Designing a minibinder against an archaeal Toprim domain protein

An arginine stood out on the target's surface, on a helix beside a patch of leucines, with a tyrosine and a histidine in a nearby loop. The target was a Toprim domain-containing protein from a Candidatus Jordarchaeia archaeon, and the binder was a 78-residue helical miniprotein that faced it with its third and fourth helices.

Target sequence: MPCNNLYEELEQFISKLRTISENGTPIVVEGYKDERSLRELGVRGKILRVSGRKLIEVAEELANYEDFLILTDFDRKGQDMALRLLEYLDYHKAELTLSFRRRFKNLTSKVTCAIEGLASSYFTLQNQNNENMEFKVEKFF

Starting binder: NPLEAILEILKANPSPVAKRLRRQLKKVEGMDPESKEAKAQLAKFIFEMTSSDGFSDEEVKEIRKILKELIEEIKEQQ

Predicted structure:
Amino acid sequence: MPCNNLYEELEQFISKLRTISENGTPIVVEGYKDERSLRELGVRGKILRVSGRKLIEVAEELANYEDFLILTDFDRKGQDMALRLLEYLDYHKAELTLSFRRRFKNLTSKVTCAIEGLASSYFTLQNQNNENMEFKVEKFF
Amino acid sequence: NPLEAILEILKANPSPVAKRLRRQLKKVEGMDPESKEAKAQLAKFIFEMTSSDGFSDEEVKEIRKILKELIEEIKEQQ
Repeated sequence: MPCNNLYEELEQFISKLRTISENGTPIVVEGYKDERSLRELGVRGKILRVSGRKLIEVAEELANYEDFLILTDFDRKGQDMALRLLEYLDYHKAELTLSFRRRFKNLTSKVTCAIEGLASSYFTLQNQNNENMEFKVEKFF
Repeated sequence: NPLEAILEILKANPSPVAKRLRRQLKKVEGMDPESKEAKAQLAKFIFEMTSSDGFSDEEVKEIRKILKELIEEIKEQQ
């Protein structure tokens, strides 16, 4: 059976990232490859990278915004990094981060996807979905 | 009182994570609410509670609402 529910869940995840970014909300990722993955998916707004910076410096920049999304990986290291940033920040501003991470933690385990692999995983599922459509058309010959 | 309401929700939840977080939240009660240590412990509490499978969405929503009230109460005492 094709993974239509998984593809749809991933599309909703990516669509929400695009909307968050279009609204001017900064998205925090670990490194360059994570940012590249989001850019390939059409995330156009502010992305902050943690790699090569002190966490306090990232947190100070985030403090200038009304809202933010800390989108580090959902493994133990990425969760700890998110917590460390939140410890520097006003946690009443953390609602988007907390809700987003809670909602999508199970999706990332299903696609075995670090943020750096998000675009690749999406395009793979998209191609599988298109091949299933083509296969169904061929069957009617 | 908001803190007592949160502690009762945690006490009613049988999961090991709820028991641990209840003990953690009690320690915050004894701290200066404006200290960096208290703020870090509250951030840790909220993050761990929200990230855990041990709480329902309804529990998470209610605890976060009550926690906002607790924080407002602490600010008013300053």

Every structure and outcome here was a computer model's judgment of the interface, and none was measured in a laboratory. Each trial edited the binder and was compared with the best design so far, the baseline.

1. We began with phenylalanine 47 to tryptophan and arginine 64 to isoleucine. Phe47 had rested against the target's Gln79, Ala82, Leu83 and Leu86, while Arg64 had reached its Glu95, Leu98 and Ser99. Predicted affinity was far lower, and the starting design remained the baseline. The binder could not be placed reliably, so there were no new contacts to read. Crowding by the larger ring or loss of the arginine's polar bonds could have been responsible.

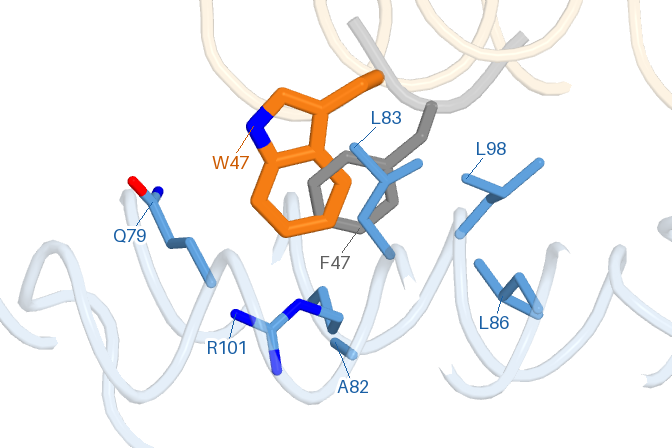
Phenylalanine 47 to tryptophan near target Ala82, Leu83 and Leu86, with the old side chain gray, the new one orange and target residues blue. These views use one predicted model apiece and draw its polar contacts as dashes; the text goes by what most predictions agree on, which may be fewer bonds.

2. Serine 51 to glutamine changed a residue that had made a backbone hydrogen bond with target Lys105. The design ranked better and became the baseline. Gln51 hydrogen-bonded to the backbone of target Leu98 and lay against Arg101. Its longer polar side chain probably reached partners that serine could not.

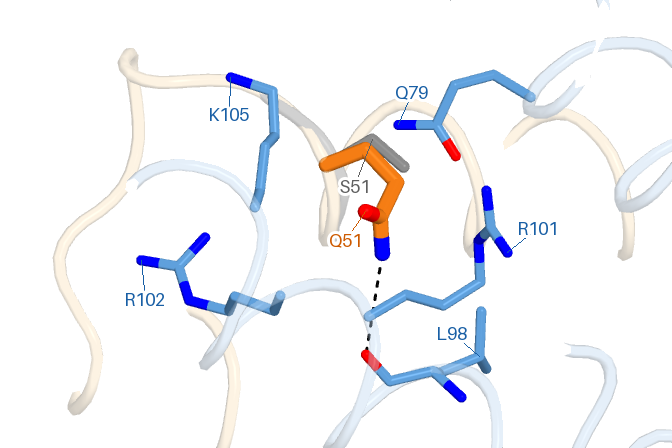
Serine 51 to glutamine, with target Leu98, Arg101 and Lys105.

3. Next came lysine 68 to phenylalanine, where the lysine had leaned on target His92. Predicted affinity was essentially unchanged, and the edit was set aside. The ring met the same histidine, apparently offering little that the lysine's carbon chain had not.

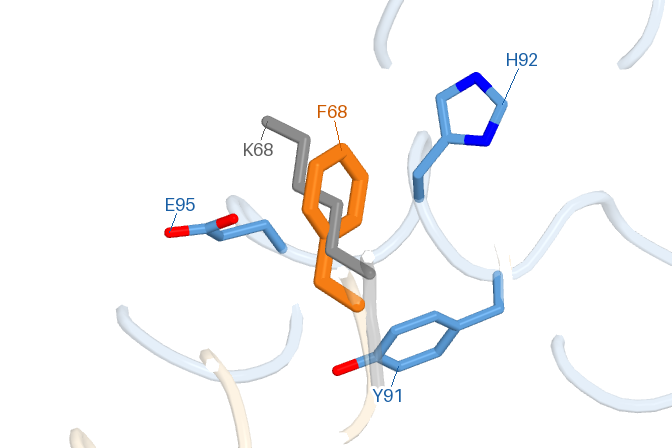
Lysine 68 to phenylalanine, with target Tyr91, His92 and Glu95.

4. This trial combined lysine 44 to aspartate, phenylalanine 47 to leucine and glutamate 72 to arginine. Lys44 had touched target Leu83, Phe47 the patch around it, and Glu72 target His92. The combination ranked far worse and was dropped. Leu47 kept Ala82 and Leu83 but lost Gln79 and Leu86, Asp44 only grazed Leu83, and Arg72 found no lasting partner. An underfilled hydrophobic patch was a plausible cause, though no edit was tested alone.

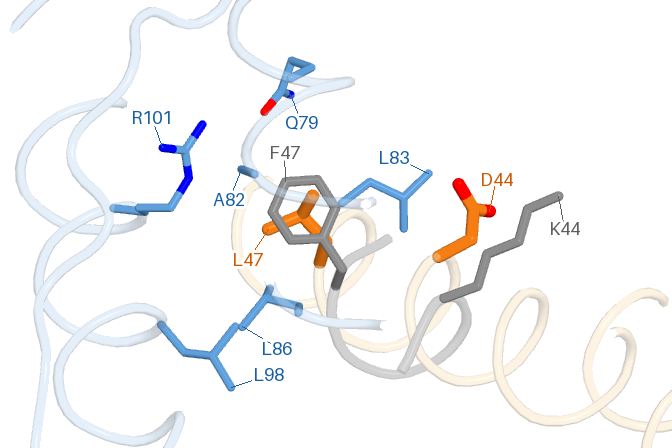
Phenylalanine 47 to leucine and lysine 44 to aspartate, with target Gln79, Ala82, Leu83 and Leu86.

5. The edits here were isoleucine 46 to phenylalanine, phenylalanine 47 to threonine and glutamate 72 to serine. Ile46 had lain against target Tyr91 and Leu98, Phe47 on the leucine patch, and Glu72 beside His92. Predicted affinity fell steeply, so the baseline stood. No trustworthy binding arrangement emerged. A small, polar threonine seemed a poor cover for that patch, but the other edits may have contributed.

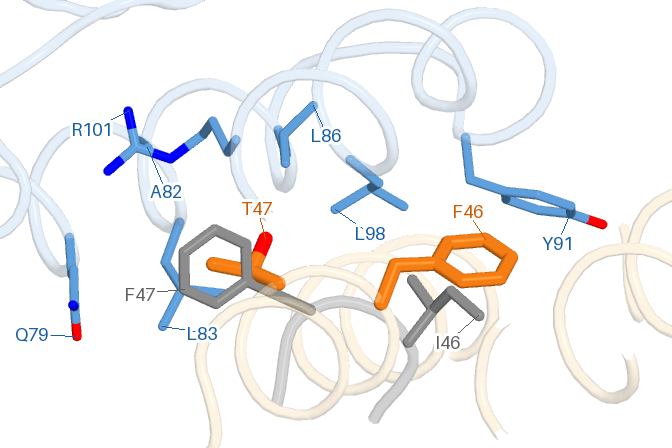
Phenylalanine 47 to threonine and isoleucine 46 to phenylalanine, with target Leu83, Leu86, Tyr91 and Leu98.

6. Lysine 44 to serine shortened a side chain that had touched target Leu83. The ranking hardly moved, and the lysine stayed. Serine still met Leu83, suggesting that this contact needed neither length nor positive charge.

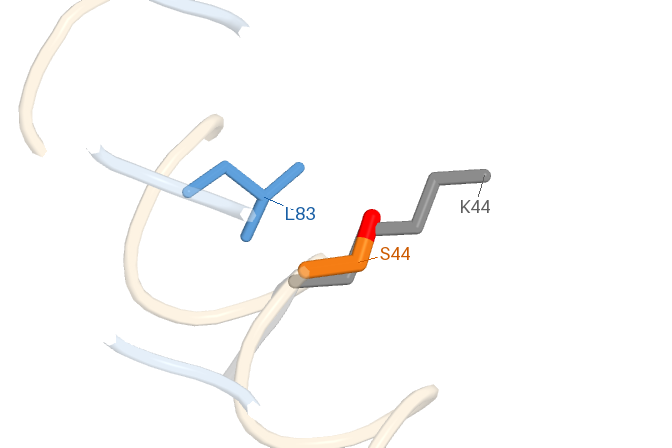
Lysine 44 to serine, with target Leu83.

7. Arginine 64 to methionine came with leucine 67 to tryptophan and glutamate 72 to serine. Arg64 had contacted target Leu98 and hydrogen-bonded to Ser99, Leu67 had met Tyr91, and Glu72 had met His92. Predicted affinity was higher, and all three edits entered the baseline. Met64 lay along target Glu95 and Leu98, while Trp67 and Ser72 only brushed their predecessors' partners. The binder's Lys68 also gained a salt bridge to Glu95. A flexible, nonpolar methionine may have suited Leu98, but the credit belonged to the group.

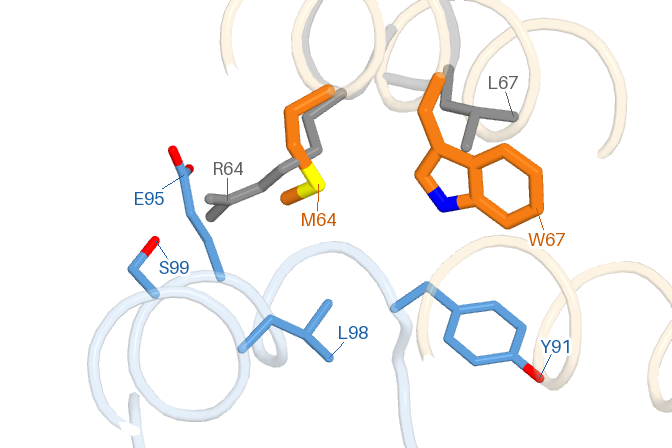
Arginine 64 to methionine and leucine 67 to tryptophan, with target Tyr91, Glu95, Leu98 and Ser99.

8. Threonine 50 to valine was paired with isoleucine 71 to alanine. Thr50 had touched target Leu98 and made a backbone hydrogen bond with Arg102, and Ile71 had contacted Tyr91 and His92. The pair ranked better and was carried forward. Val50 kept the threonine's contacts and also pressed against Arg102, while Ala71 retained only Tyr91. The binder's Trp67 now nestled among target Leu86, Tyr91, Ala94 and Leu98. Trading a hydroxyl for a methyl may have suited the nonpolar surroundings, and the alanine may have left room for the tryptophan.

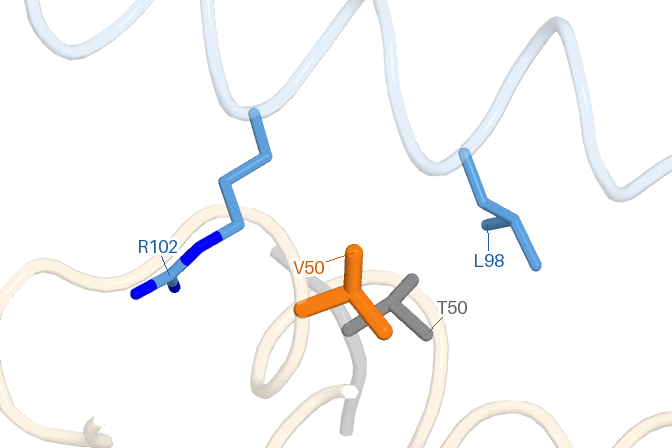
Threonine 50 to valine, with target Leu98 and Arg102.

9. Glutamine 24 to alanine altered the binder's second helix, at a residue with no persistent target contact. Predicted affinity was much lower, and the glutamine was kept. Ala24 did not reach the target either, yet the interface shifted: binder Phe47 lost target Arg101, and Gln51 lost Phe74. An indirect effect on the binder's shape was possible, but the contacts did not explain the drop.

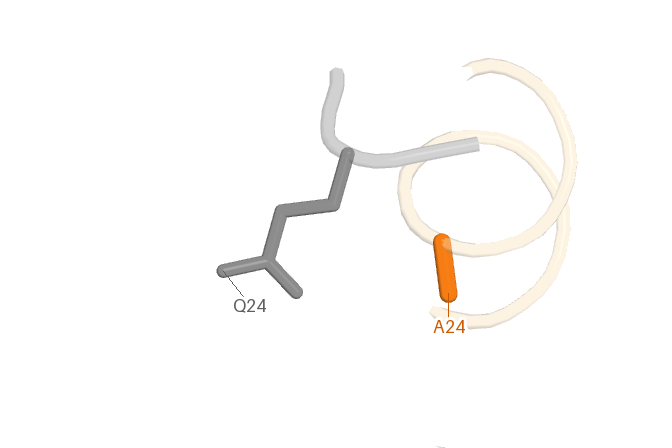
Glutamine 24 to alanine, with the old binder laid onto the new pose and no target residue close enough to draw.

10. With lysine 36 to arginine, the original residue again had no regular partner on the target. The design ranked level with the baseline and was not adopted. Arg36 formed a salt bridge with target Asp90, but the binder's hydrogen bonds to Arg101 and Arg102 thinned out. The gain and the losses may have cancelled.

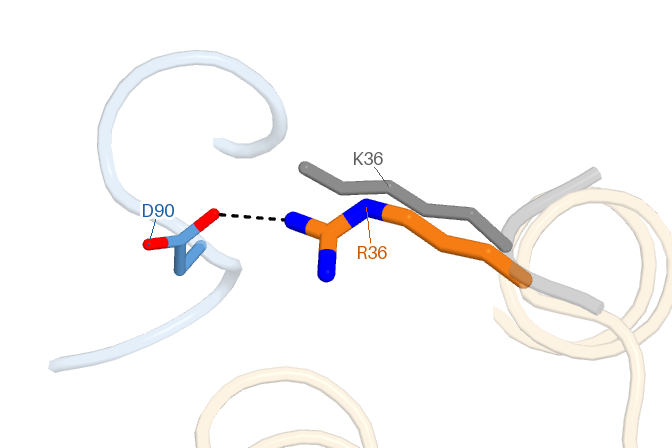
Lysine 36 to arginine, with target Asp90.

11. We turned to serine 52 to isoleucine and methionine 64 to phenylalanine. Ser52 had made a backbone hydrogen bond with target Arg102, and Met64 had lain on Glu95 and Leu98. This pair ranked far worse and was discarded. Ile52 only skimmed Arg102, Phe64 kept the methionine's partners, and binder Trp67 lost its hydrogen bond to the backbone of target Tyr91. Either a branched residue in the loop or a rigid ring at 64 could have disturbed the fit.

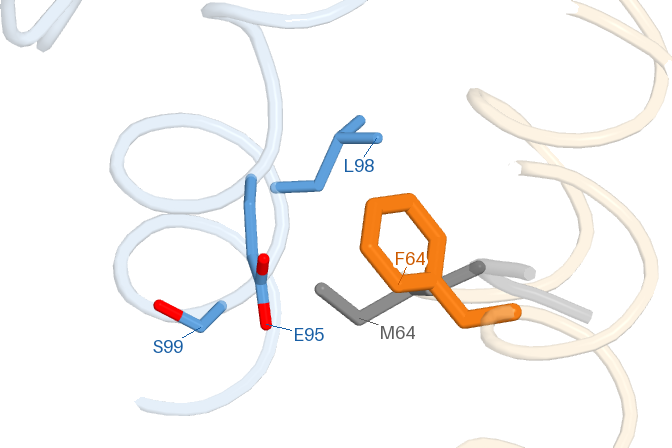
Methionine 64 to phenylalanine, with target Glu95, Leu98 and Ser99.

12. Lysine 19 to arginine, glutamine 41 to glutamate and lysine 68 to arginine were made together. Only Lys68 had engaged the target consistently, lying against Glu95 and forming a salt bridge with it. Predicted affinity held about steady, and so did the baseline. Arg68 preserved the bridge while the other two stayed clear of the target, so either positive side chain appeared to serve.

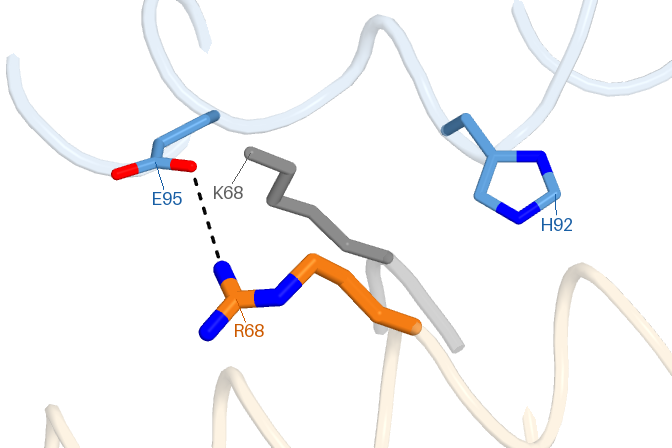
Lysine 68 to arginine, with target His92 and Glu95.

13. Tryptophan 67 to isoleucine accompanied alanine 71 to leucine. Trp67 had contacted target Leu86, Tyr91, Ala94 and Leu98 and hydrogen-bonded to the backbone of Tyr91, a residue Ala71 also touched. The design ranked far below the baseline and was rejected. Ile67 scarcely reached Tyr91, although Leu71 remained against it. Extra bulk at 71 apparently could not replace the tryptophan's broad ring and hydrogen bond, and may itself have interfered.

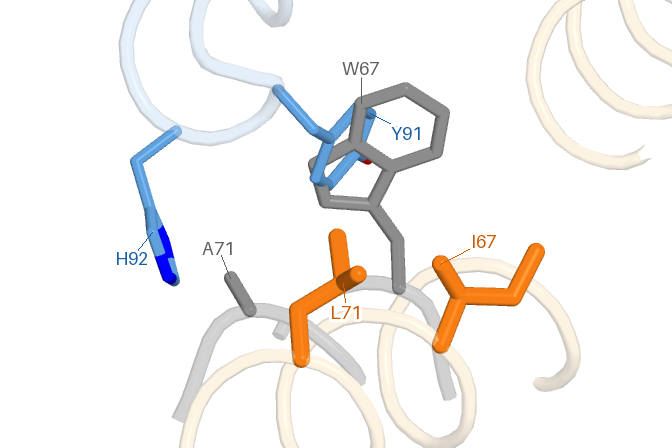
Tryptophan 67 to isoleucine and alanine 71 to leucine, with target Tyr91 and His92 and the old binder laid onto the new pose.

14. Then came valine 50 to tryptophan and glutamine 51 to tyrosine. Val50 had sat against target Leu98 and Arg102, while Gln51 had touched Phe74 and hydrogen-bonded to Gln79 and Arg101. Predicted affinity dropped sharply, and neither edit was retained. Trp50 added target Ser99, and Tyr51 bonded to the backbone of Phe74 and reached Lys105, but lost Arg101. Binder Trp67 lost Leu86 and its hydrogen bond to Tyr91. The two large rings may have nudged the binder out of its seat.

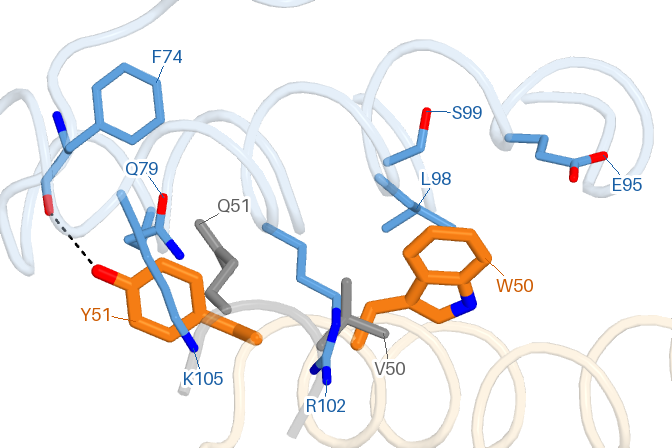
Glutamine 51 to tyrosine and valine 50 to tryptophan, with target Phe74, Gln79, Leu98, Arg102 and Lys105.

15. This trial joined glutamine 24 to serine, serine 72 to aspartate and lysine 75 to tyrosine. Gln24 had stood clear of the target, Ser72 had brushed its His92, and Lys75 had rested on that histidine. The ranking was much the same, leaving the baseline in place. Each new residue repeated its predecessor's pattern, suggesting a tolerant rim around His92. Since serine was accepted at 24 where alanine was not, polarity there may have mattered more than size.

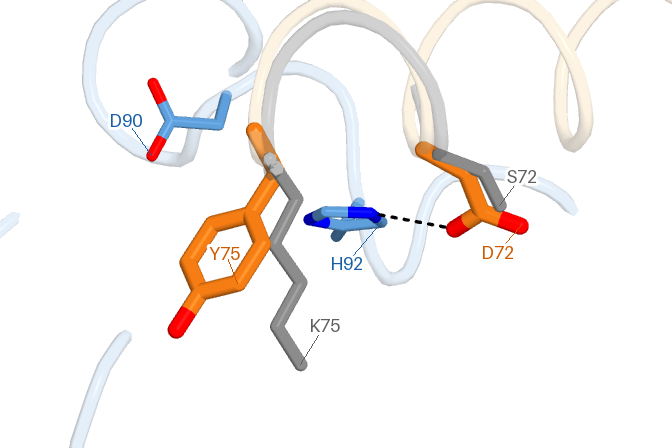
Lysine 75 to tyrosine and serine 72 to aspartate, with target Asp90 and His92.

16. The edits were tryptophan 67 to phenylalanine, isoleucine 74 to proline and glutamine 78 to methionine. Trp67 had filled the space between target Leu86, Tyr91, Ala94 and Leu98, Ile74 had touched Asp90 and Tyr91, and Gln78 had hydrogen-bonded to Asp90. Predicted affinity was far lower, and the set was abandoned. Phe67 kept only Tyr91, and the other two lost their hold. Phenylalanine lacks tryptophan's hydrogen bond donor and proline disrupts helices, so several causes were plausible.

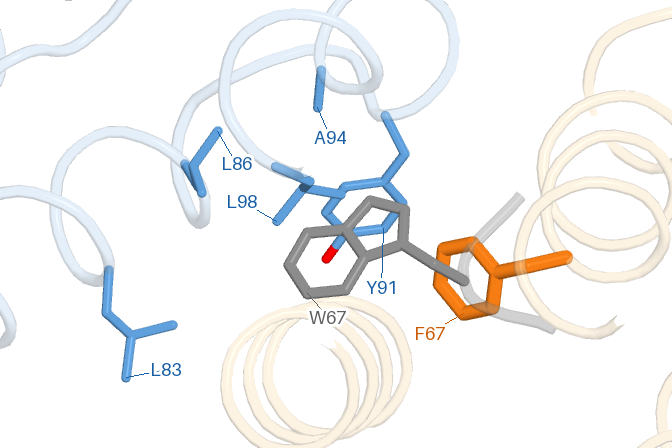
Tryptophan 67 to phenylalanine, with target Leu86, Tyr91, Ala94 and Leu98.

17. Phenylalanine 47 to methionine was tried alone. The ring had contacted target Gln79, Ala82, Leu83, Leu86, Leu98 and Arg101. The variant ranked far worse, and Phe47 stayed. Methionine reached all of these except Gln79, so a similar set of neighbours was not enough. The patch probably favored a flat, rigid ring of phenylalanine's size.

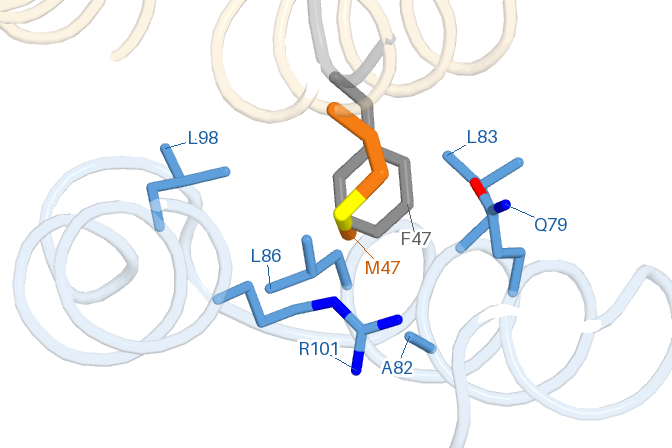
Phenylalanine 47 to methionine, with target Gln79, Ala82, Leu83, Leu86, Leu98 and Arg101.

18. Alanine 43 to asparagine changed a small residue lying against target Tyr91. Predicted affinity was lower, and the alanine remained. Asn43 still met the tyrosine, but binder Lys44 lost target Leu83, Phe47 lost Leu98, and Val50 no longer pressed on Arg102. The larger, polar side chain may have kept the third helix from settling closely.

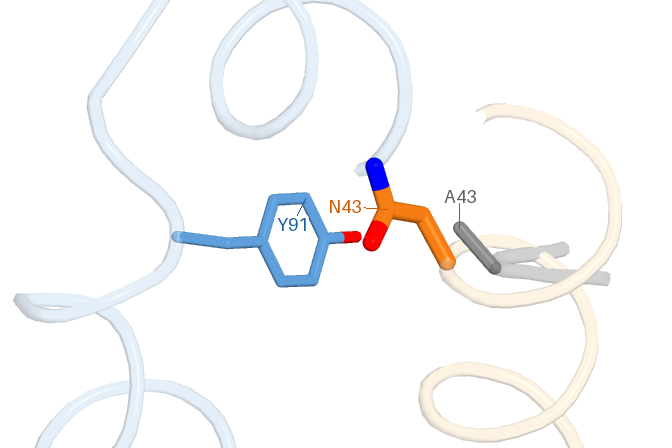
Alanine 43 to asparagine, with target Tyr91.

19. Lysine 44 to arginine was combined with aspartate 53 to asparagine and alanine 71 to glutamate. Lys44 had touched target Leu83, Asp53 had grazed Asn106, and Ala71 had met Tyr91. The result ranked far worse and was not kept. Arg44 formed a salt bridge with target Glu87, Asn53 brushed Lys105, and Glu71 moved from Tyr91 to His92. A charged group may have been unwelcome in the alanine's place, though that edit was not isolated.

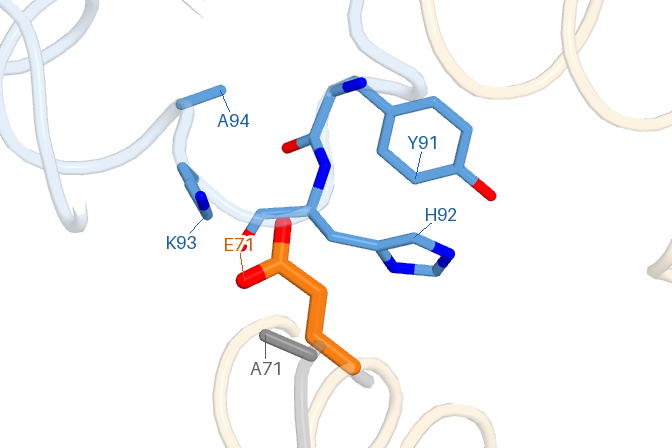
Alanine 71 to glutamate, with target Tyr91, His92, Lys93 and Ala94 and the old binder laid onto the new pose.

The best design overall was the baseline from trial 8, carrying Val50, Gln51, Met64, Trp67, Ala71 and Ser72. It ranked far better than the start, and its interface was predicted with confidence.

Final binder: NPLEAILEILKANPSPVAKRLRRQLKKVEGMDPESKEAKAQLAKFIFEMVQSDGFSDEEVKEIMKIWKELASEIKEQQ

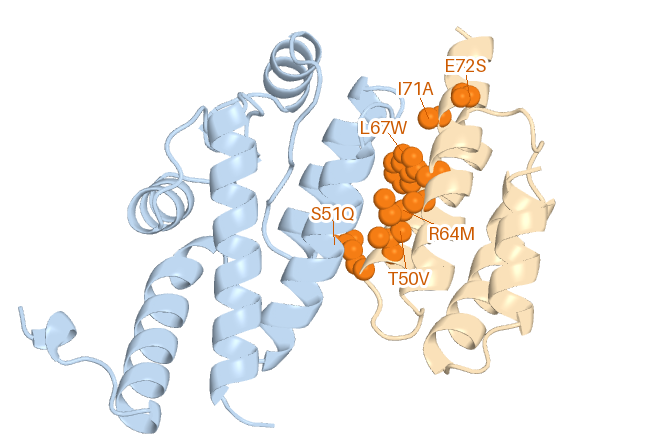
The final complex, with the target pale blue, the binder pale orange and side chains that differ from the start as orange spheres.

So what did this target want? The predictions favored two aromatic anchors on the binder: phenylalanine at 47, over target Leu83, Leu86 and Leu98, and tryptophan at 67, beside Tyr91 and bonded to its backbone. Around them they favored modest nonpolar side chains, with valine at 50, methionine at 64 and alanine at 43 and 71, although only position 43 among these was tested alone. Position 51 suited a glutamine able to reach target Gln79 and Arg101. Target Arg102 was held by backbone hydrogen bonds from binder residues 50, 52 and 55, contact with Val60 and a salt bridge from Asp57.

The rim, at binder positions 36, 44, 68, 72 and 75, accepted some substitutions, but a new salt bridge there brought no predicted gain. The predictions argued against replacing either anchor, against asparagine at 43 and against alanine at 24, even though that position lay outside the interface. On evidence from combined edits only, they also disfavored added bulk at 50, 51, 52, 64 and 71, and a proline in the fourth helix.